Swaps in an antibody Fv against a GyrI-like domain

The target is a GyrI-like small molecule binding domain-containing protein from Bacteroidota.

Target sequence: MFTVKKIKAPVHIYFITQYPFPAGISKAWLELESYISERAGIKFYGVFDGQQYLAGCDSPNKLSVSRESLQEYIIPAGTYLAHTIHNWQDKKELIALTFQRMEEEPGCDKDSEDIEFYRSNTELVCLKSMK

Starting Fv, numbered sequentially along each chain: VH: EVQLVESGGGLIQPGGSLRLSCVVSGFTIGDSAMSWIRQAPGKGLEWVSVINFFGYIRYADSVKGRFTISRDSSQNTLYLQMNSLRAEDTAVYYCARLNHNSAAWGQGTLVTVSS VL: DIQMTQSPSPLSASVGDRVTITCQASQDIKNILNWYQQKPGKAPKLLIHDASSLQAGVPSRFSGSGSGTDFTFTISSLQPEDIATYYCQQLKSYPRTFGGGTKVEIK

Predicted complex (target, then binder):
Amino acid sequence: MFTVKKIKAPVHIYFITQYPFPAGISKAWLELESYISERAGIKFYGVFDGQQYLAGCDSPNKLSVSRESLQEYIIPAGTYLAHTIHNWQDKKELIALTFQRMEEEPGCDKDSEDIEFYRSNTELVCLKSMK
Amino acid sequence: EVQLVESGGGLIQPGGSLRLSCVVSGFTIGDSAMSWIRQAPGKGLEWVSVINFFGYIRYADSVKGRFTISRDSSQNTLYLQMNSLRAEDTAVYYCARLNHNSAAWGQGTLVTVSS
Amino acid sequence: DIQMTQSPSPLSASVGDRVTITCQASQDIKNILNWYQQKPGKAPKLLIHDASSLQAGVPSRFSGSGSGTDFTFTISSLQPEDIATYYCQQLKSYPRTFGGGTKVEIK
Repeated sequence: MFTVKKIKAPVHIYFITQYPFPAGISKAWLELESYISERAGIKFYGVFDGQQYLAGCDSPNKLSVSRESLQEYIIPAGTYLAHTIHNWQDKKELIALTFQRMEEEPGCDKDSEDIEFYRSNTELVCLKSMK
Repeated sequence: EVQLVESGGGLIQPGGSLRLSCVVSGFTIGDSAMSWIRQAPGKGLEWVSVINFFGYIRYADSVKGRFTISRDSSQNTLYLQMNSLRAEDTAVYYCARLNHNSAAWGQGTLVTVSS
Repeated sequence: DIQMTQSPSPLSASVGDRVTITCQASQDIKNILNWYQQKPGKAPKLLIHDASSLQAGVPSRFSGSGSGTDFTFTISSLQPEDIATYYCQQLKSYPRTFGGGTKVEIK
């Protein structure tokens, strides 16, 4: 079942570029990782806008590329539907299903981006805006 | 101290299967991209496969459909399942953690595919 | 896929010579290129990362330069212990391809 989460302040994430969904998802993550030697202390996000997918992180200073070469996505403060997928690395097929189910919930902004918050190696929080 | 120890190599007939293992220590396997690299006798290094810290996977065209990379975070172990082996798969197979500013390699395990 | 063309291969030189090895990438890889040394029967050893940054403990006679598509690896004064095969590798994108290698021998 879904919970309601309040994001109190905008979250700034940084990414290289967007790729077509779904074929571009693995390319997005593999490319972002190429600029990172160690993931410890970095929070990672996936964002899907209905056509394009981006992979990004909260730590632009840990990417071995100039800040001018990075693009920024801002997750607005507000109220979100949330669902945590435990041991997400073994369950990637559940991600799309989770967002499909969120769109069926009353009060969901079905036109908002699908936000994947990779809290840890074991927890992925799926987030979708409420109207 | 980072260590990578490969095992599971050996002599196998064409069409056979082997599973290589790489036990890592000094880091958590899920925190880094892990690669298999091979080197045929007297030849250069050839990239074979990667699994990144999100579990996305790529293969060299020469092994696609025959080899499967995987990992087990509870045992800190990387695997390479090799099926439908061919003579040209004969090589020393290294597991490696290759970052843009650091590298850790195992000692390699020899796979010989011969009738 | 990004192709890495490495030259020369092989290379013979005398102790004390300046040795130069080049790699060309088929696409812009910025500075995301590493140089490795491999001695017979051993795993490769990282010498230079990000085209020009020397790993800790690597002698200063080793150096690297370049960006974009053209890269150079130099041993300023070849020593007997530098007999090895040297490889470049691009890490910009997967597959993270290697150059063909340069075997350095003493005349």

Every structure and binding outcome here is a computed prediction, not a measurement.

The first variant is H:G30S in CDR-H1 (H: and L: mark the binder's heavy and light chains, and unprefixed residues are the target's). Predicted binding rises. The glycine only grazes R39 and N121, whereas the serine's backbone hydrogen-bonds to Q89, and framework residue H:R71 loses its bond to Q89. Since the new bond uses backbone, the side chain may help indirectly by settling the loop. This becomes the baseline.

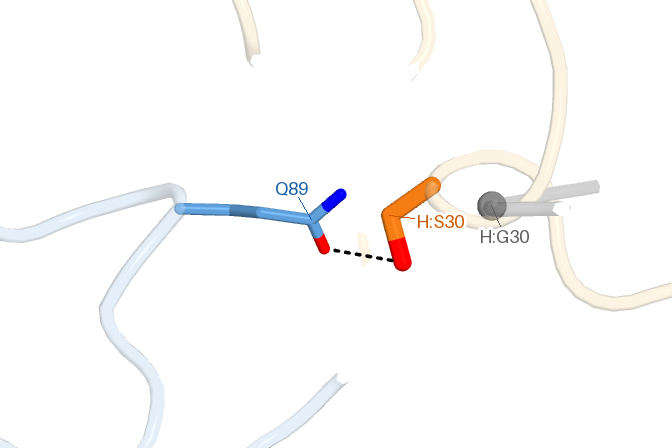
H:G30S beside Q89, with the old side chain gray, the new one orange and target residues blue. Here and below, any dashes link polar atoms that lie close in one sampled model; the text goes by what most predictions agree on, which may be fewer bonds.

It would seem that H:Y56E, in CDR-H2, leaves predicted affinity much lower. The tyrosine lies against I25, S26, W29 and K92. Glutamate makes a hydrogen bond to S26 and a salt bridge with K92 but gives up I25 and W29, and L:K92 loses its backbone bond to S34. Polar links apparently cannot replace a ring covering this hydrophobic patch. The baseline stands.

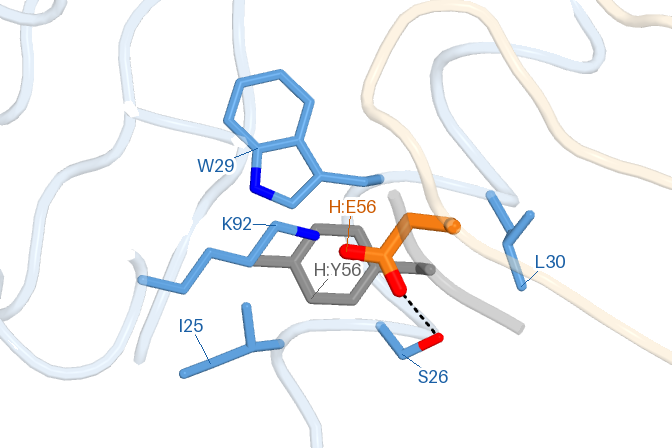
H:Y56E with I25, S26, W29, L30 and K92.

In simulations, the CDR-H2 variant H:N52R is predicted to bind far less favorably than the baseline. The asparagine fits against L30 and E33 on a target helix and hydrogen-bonds to E33. Arginine could in principle pair with that acid, but the model cannot place it reliably. It may simply be too long, and the swap is dropped.

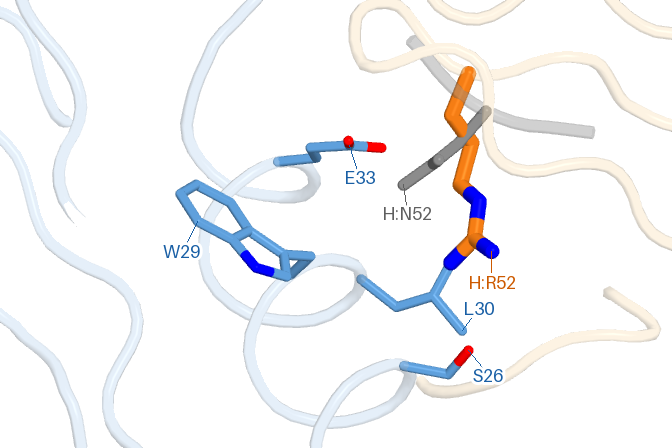
H:N52R with S26, W29, L30 and E33.

Our model estimates that H:N52S boosts binding greatly. Serine keeps the L30 contact and the E33 hydrogen bond with less bulk. The backbone of H:F54 now also bonds to E33 and H:R71 regains Q89, although L:K92 loses its bond to S34. A smaller side chain plausibly lets the loop sit closer to the helix. H:S52 joins the baseline.

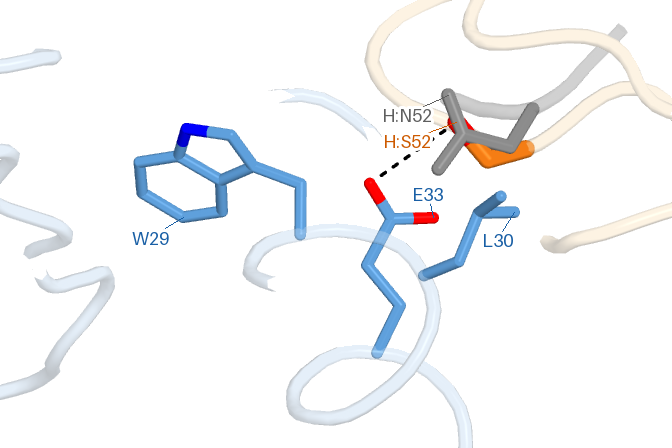
H:N52S with W29, L30 and E33.

With H:Y56W and the CDR-L3 swap L:Y94A together, predicted binding drops. Both tyrosines rest on L30 in the baseline. Tryptophan keeps the rest of its patch but loses L30, which alanine hardly reaches. H:V50 picks up L30, but H:R58 comes close to the like-charged K27 and H:F54 loses its E33 bond. Poorer cover of L30 is a possible cause, though the swaps cannot be separated. Neither is kept.

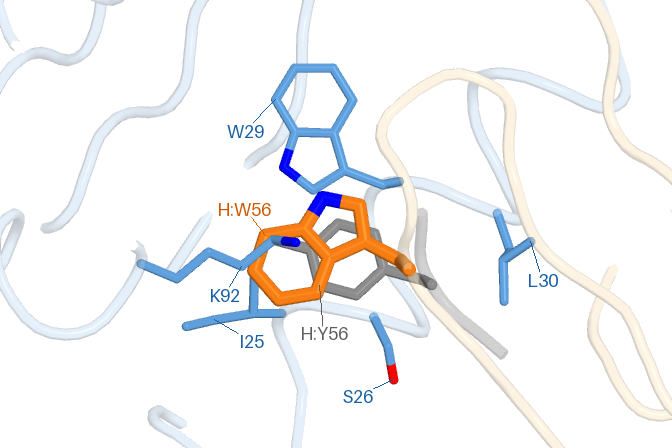
H:Y56W with I25, S26, W29, L30 and K92.

L:Y94R appears to leave modelled affinity much lower. Arginine still touches L30, and H:H100 and L:R96 gain contacts with S34, while H:R58 loses a hydrogen bond to S26. These shifts hardly explain so large a fall, though a charged group is probably a poor neighbor for leucine. The tyrosine stays.

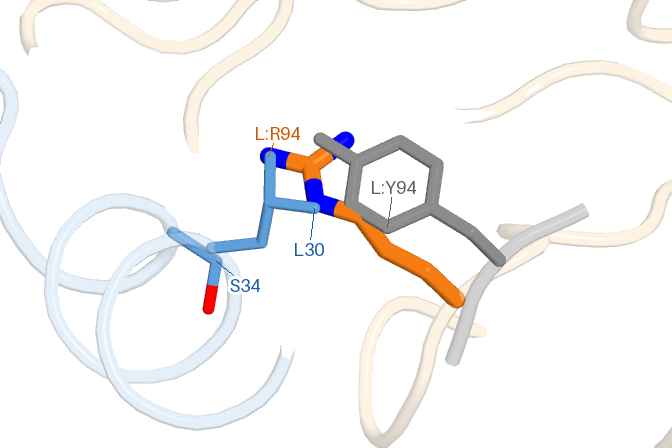
L:Y94R with L30 and S34.

The simulated H:Y56K variant is expected to bind far less favorably than the baseline. Lysine reaches S26, W29 and L30 but loses I25 and brings its positive charge near K92. H:F54 loses its backbone bond to K92 and H:R58 its bond to S26, against one new bond from H:S30 to N121. With either charge faring badly here, the missing ring is the likely common cause. The swap is discarded.

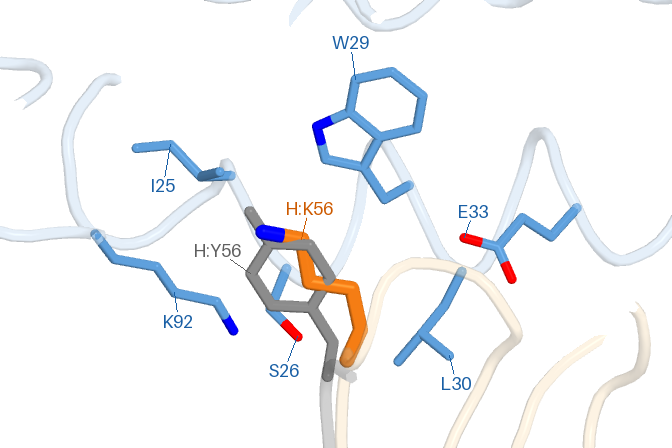
H:Y56K with I25, S26, W29, L30, E33 and K92.

Our model estimates that L:Y94M diminishes binding. Methionine leans on L30 just as tyrosine does, so the contacts do not explain the loss. It costs less than arginine, which suggests that nonpolar character helps and a flat, rigid ring helps more. The baseline is unchanged.

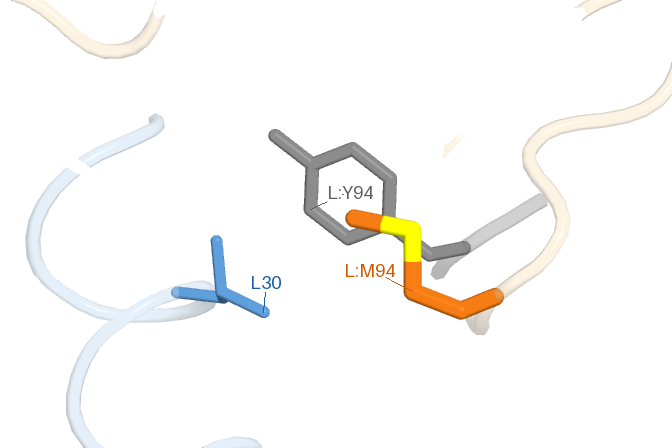
L:Y94M with L30.

Given H:F53H in CDR-H2, predicted binding drops sharply. Phenylalanine spans E33, the loop residue R39 and the strand residue F44, with backbone bonds to E33 and Q89. Histidine retains only the E33 contacts. The smaller, more polar ring seems unable to bridge from helix to strand, and it is not kept.

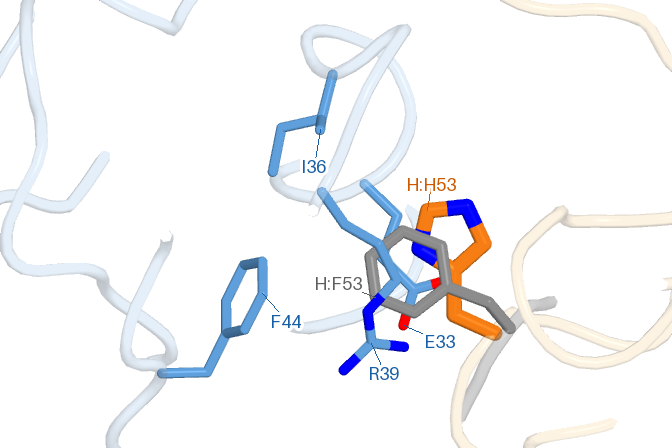
H:F53H with E33, I36, R39 and F44.

It would seem that H:S52Q with H:G55L, both in CDR-H2, leaves predicted affinity much lower. In the baseline, the serine bonds to E33 and the glycine just brushes Q89 and K92. Neither replacement can be placed with confidence. Glutamine may crowd the site, as suspected for arginine, or leucine may strain a turn that needs glycine. Both are dropped.

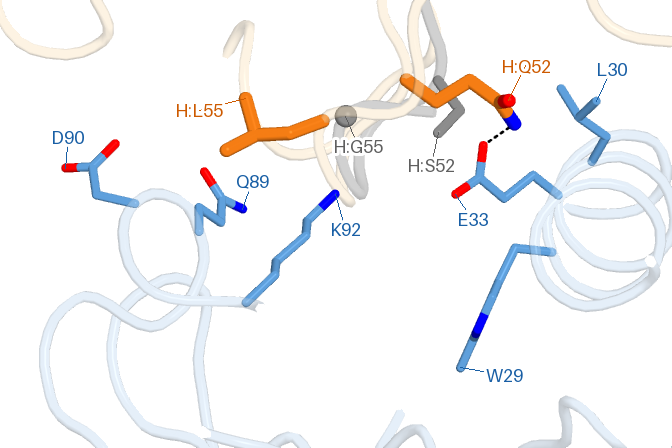
H:S52Q and H:G55L with W29, L30, E33, Q89, D90 and K92.

In simulations, the variant with H:N99T in CDR-H3 and L:S93D in CDR-L3 is predicted to bind more favorably than the baseline. The asparagine only skims S34, I36 and S37, while the branched threonine settles against S34 and S37. The serine has no lasting target contact, while aspartate forms a salt bridge with K27. Either closer packing or charge pairing could account for the gain, and both swaps enter the baseline.

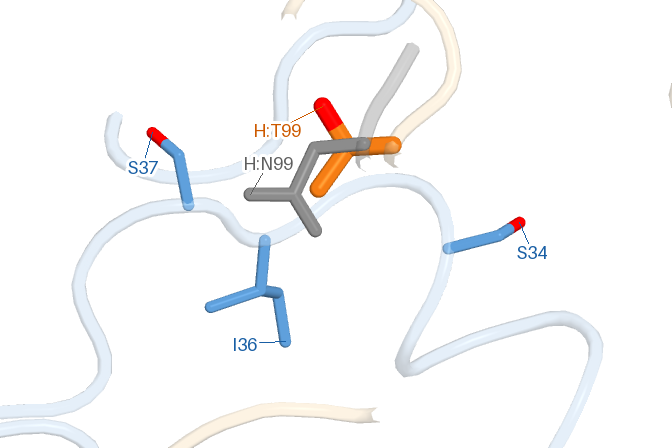
H:N99T with S34, I36 and S37.

Our model estimates that H:A33L, in CDR-H1, boosts binding. Alanine scarcely reaches E33, but leucine presses against both E33 and S34, and H:D31 gains a salt bridge with R39. The larger side chain probably fills a gap along the helix. It is carried forward.

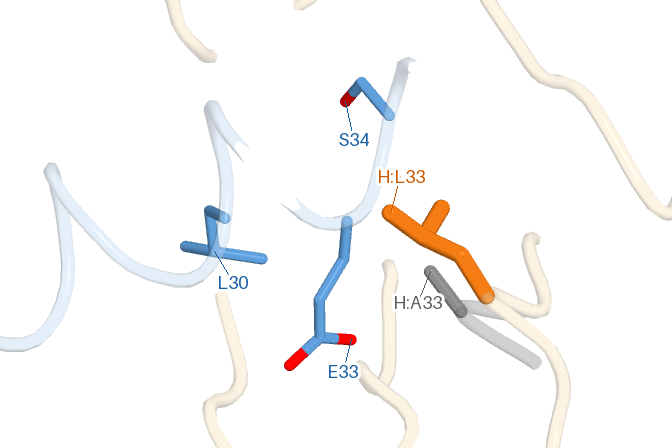
H:A33L with L30, E33 and S34.

With H:F53D, predicted binding drops. Phenylalanine now covers E33, I36, R39 and F44. Aspartate keeps the backbone bond to E33 and forms a salt bridge with R39, and H:F54 gains contact with E33. However, the aspartate loses I36 and F44 and sits near the negative charge of E33. As with histidine, lost nonpolar packing is a likely cost, and the baseline stands.

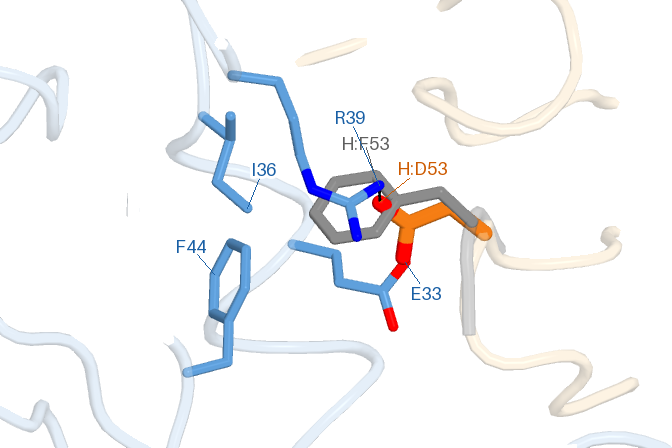
H:F53D with E33, I36, R39 and F44.

H:F53K with the CDR-H3 swap H:H100M appears to leave modelled affinity lower. Lysine reaches F44 and hydrogen-bonds to N121, but no longer lies against E33, I36 or R39. Methionine preserves the histidine's packing on S34 and Y35 and its backbone bond with S34, but not its hydrogen bond to Y35. H:D31 also trades its R39 salt bridge for a backbone bond. Either swap could be responsible, and neither is kept.

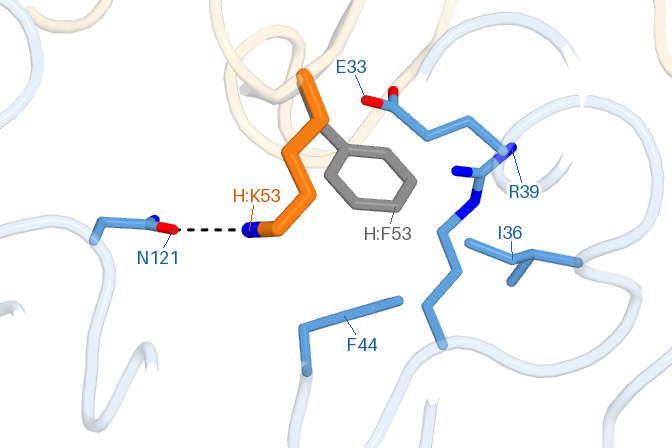
H:F53K with E33, I36, R39, F44 and N121.

The simulated CDR-H2 variant H:R58G is expected to bind about as favorably as the baseline. Glycine gives up the arginine's S26 hydrogen bond and L30 contact, and H:Y56 also comes off L30. Meanwhile L:Y94 bonds to the L30 backbone and H:N101 touches S64. Either these gains compensate or the arginine contributes little. The baseline keeps H:R58.

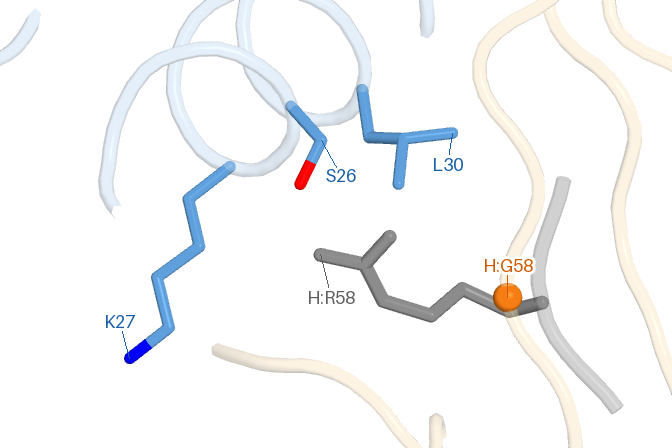
H:R58G with S26, K27 and L30.

Our model estimates that H:L33F makes little difference to binding. Phenylalanine keeps the leucine's contacts with E33 and S34 and adds L30, while H:F54 gains E33 and H:N101 gains S64. The extra contacts bring no evident benefit, perhaps because leucine already fills the useful space. H:L33 stays.

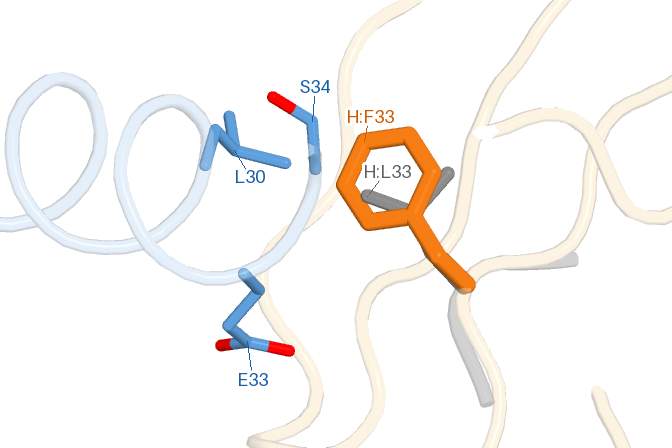
H:L33F with L30, E33 and S34.

The best design overall carries H:G30S, H:A33L, H:N52S, H:N99T and L:S93D. It is predicted to bind far better than the starting Fv, with a confidently modelled interface.

Final sequence: VH: EVQLVESGGGLIQPGGSLRLSCVVSGFTISDSLMSWIRQAPGKGLEWVSVISFFGYIRYADSVKGRFTISRDSSQNTLYLQMNSLRAEDTAVYYCARLTHNSAAWGQGTLVTVSS VL: DIQMTQSPSPLSASVGDRVTITCQASQDIKNILNWYQQKPGKAPKLLIHDASSLQAGVPSRFSGSGSGTDFTFTISSLQPEDIATYYCQQLKDYPRTFGGGTKVEIK

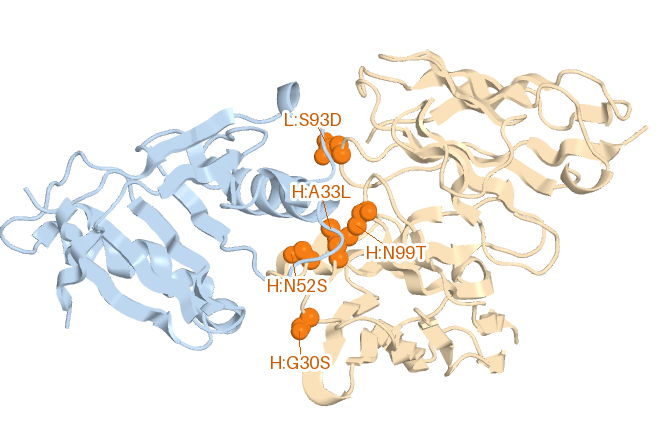
The whole final complex, with the target pale blue, the binder pale orange and side chains that differ from the start as orange spheres.

For this target, the predictions favor an aromatic CDR-H2 laid across the helical stretch from I25 to Y35 and the residues beside it. H:F53 covers E33, I36, R39 and F44, and H:Y56 covers I25, S26, W29, L30 and K92. H:F54, never swapped, lies against W29, F44, W88 and Y118. L:Y94 adds another ring at L30 and outperforms both methionine and arginine.

Around E33, the model prefers a small hydrogen-bonding serine at H:52 and a sizeable hydrophobic residue, leucine or phenylalanine, at H:33. Polar contacts surround this core: H:D31 with R39 and N121, H:H100 with S34 and Y35, H:S102 with S37, L:R96 with S34, and H:R71 with Q89. Serine is favored over glycine at H:30, and H:R58 appears dispensable. H:T99 and L:D93 are supported only as a pair, and their contacts are not prominent in the final model.

The predictions argue against long side chains at H:52 and against trading the rings at H:53, H:56 or L:94 for charged residues, even where a new salt bridge forms.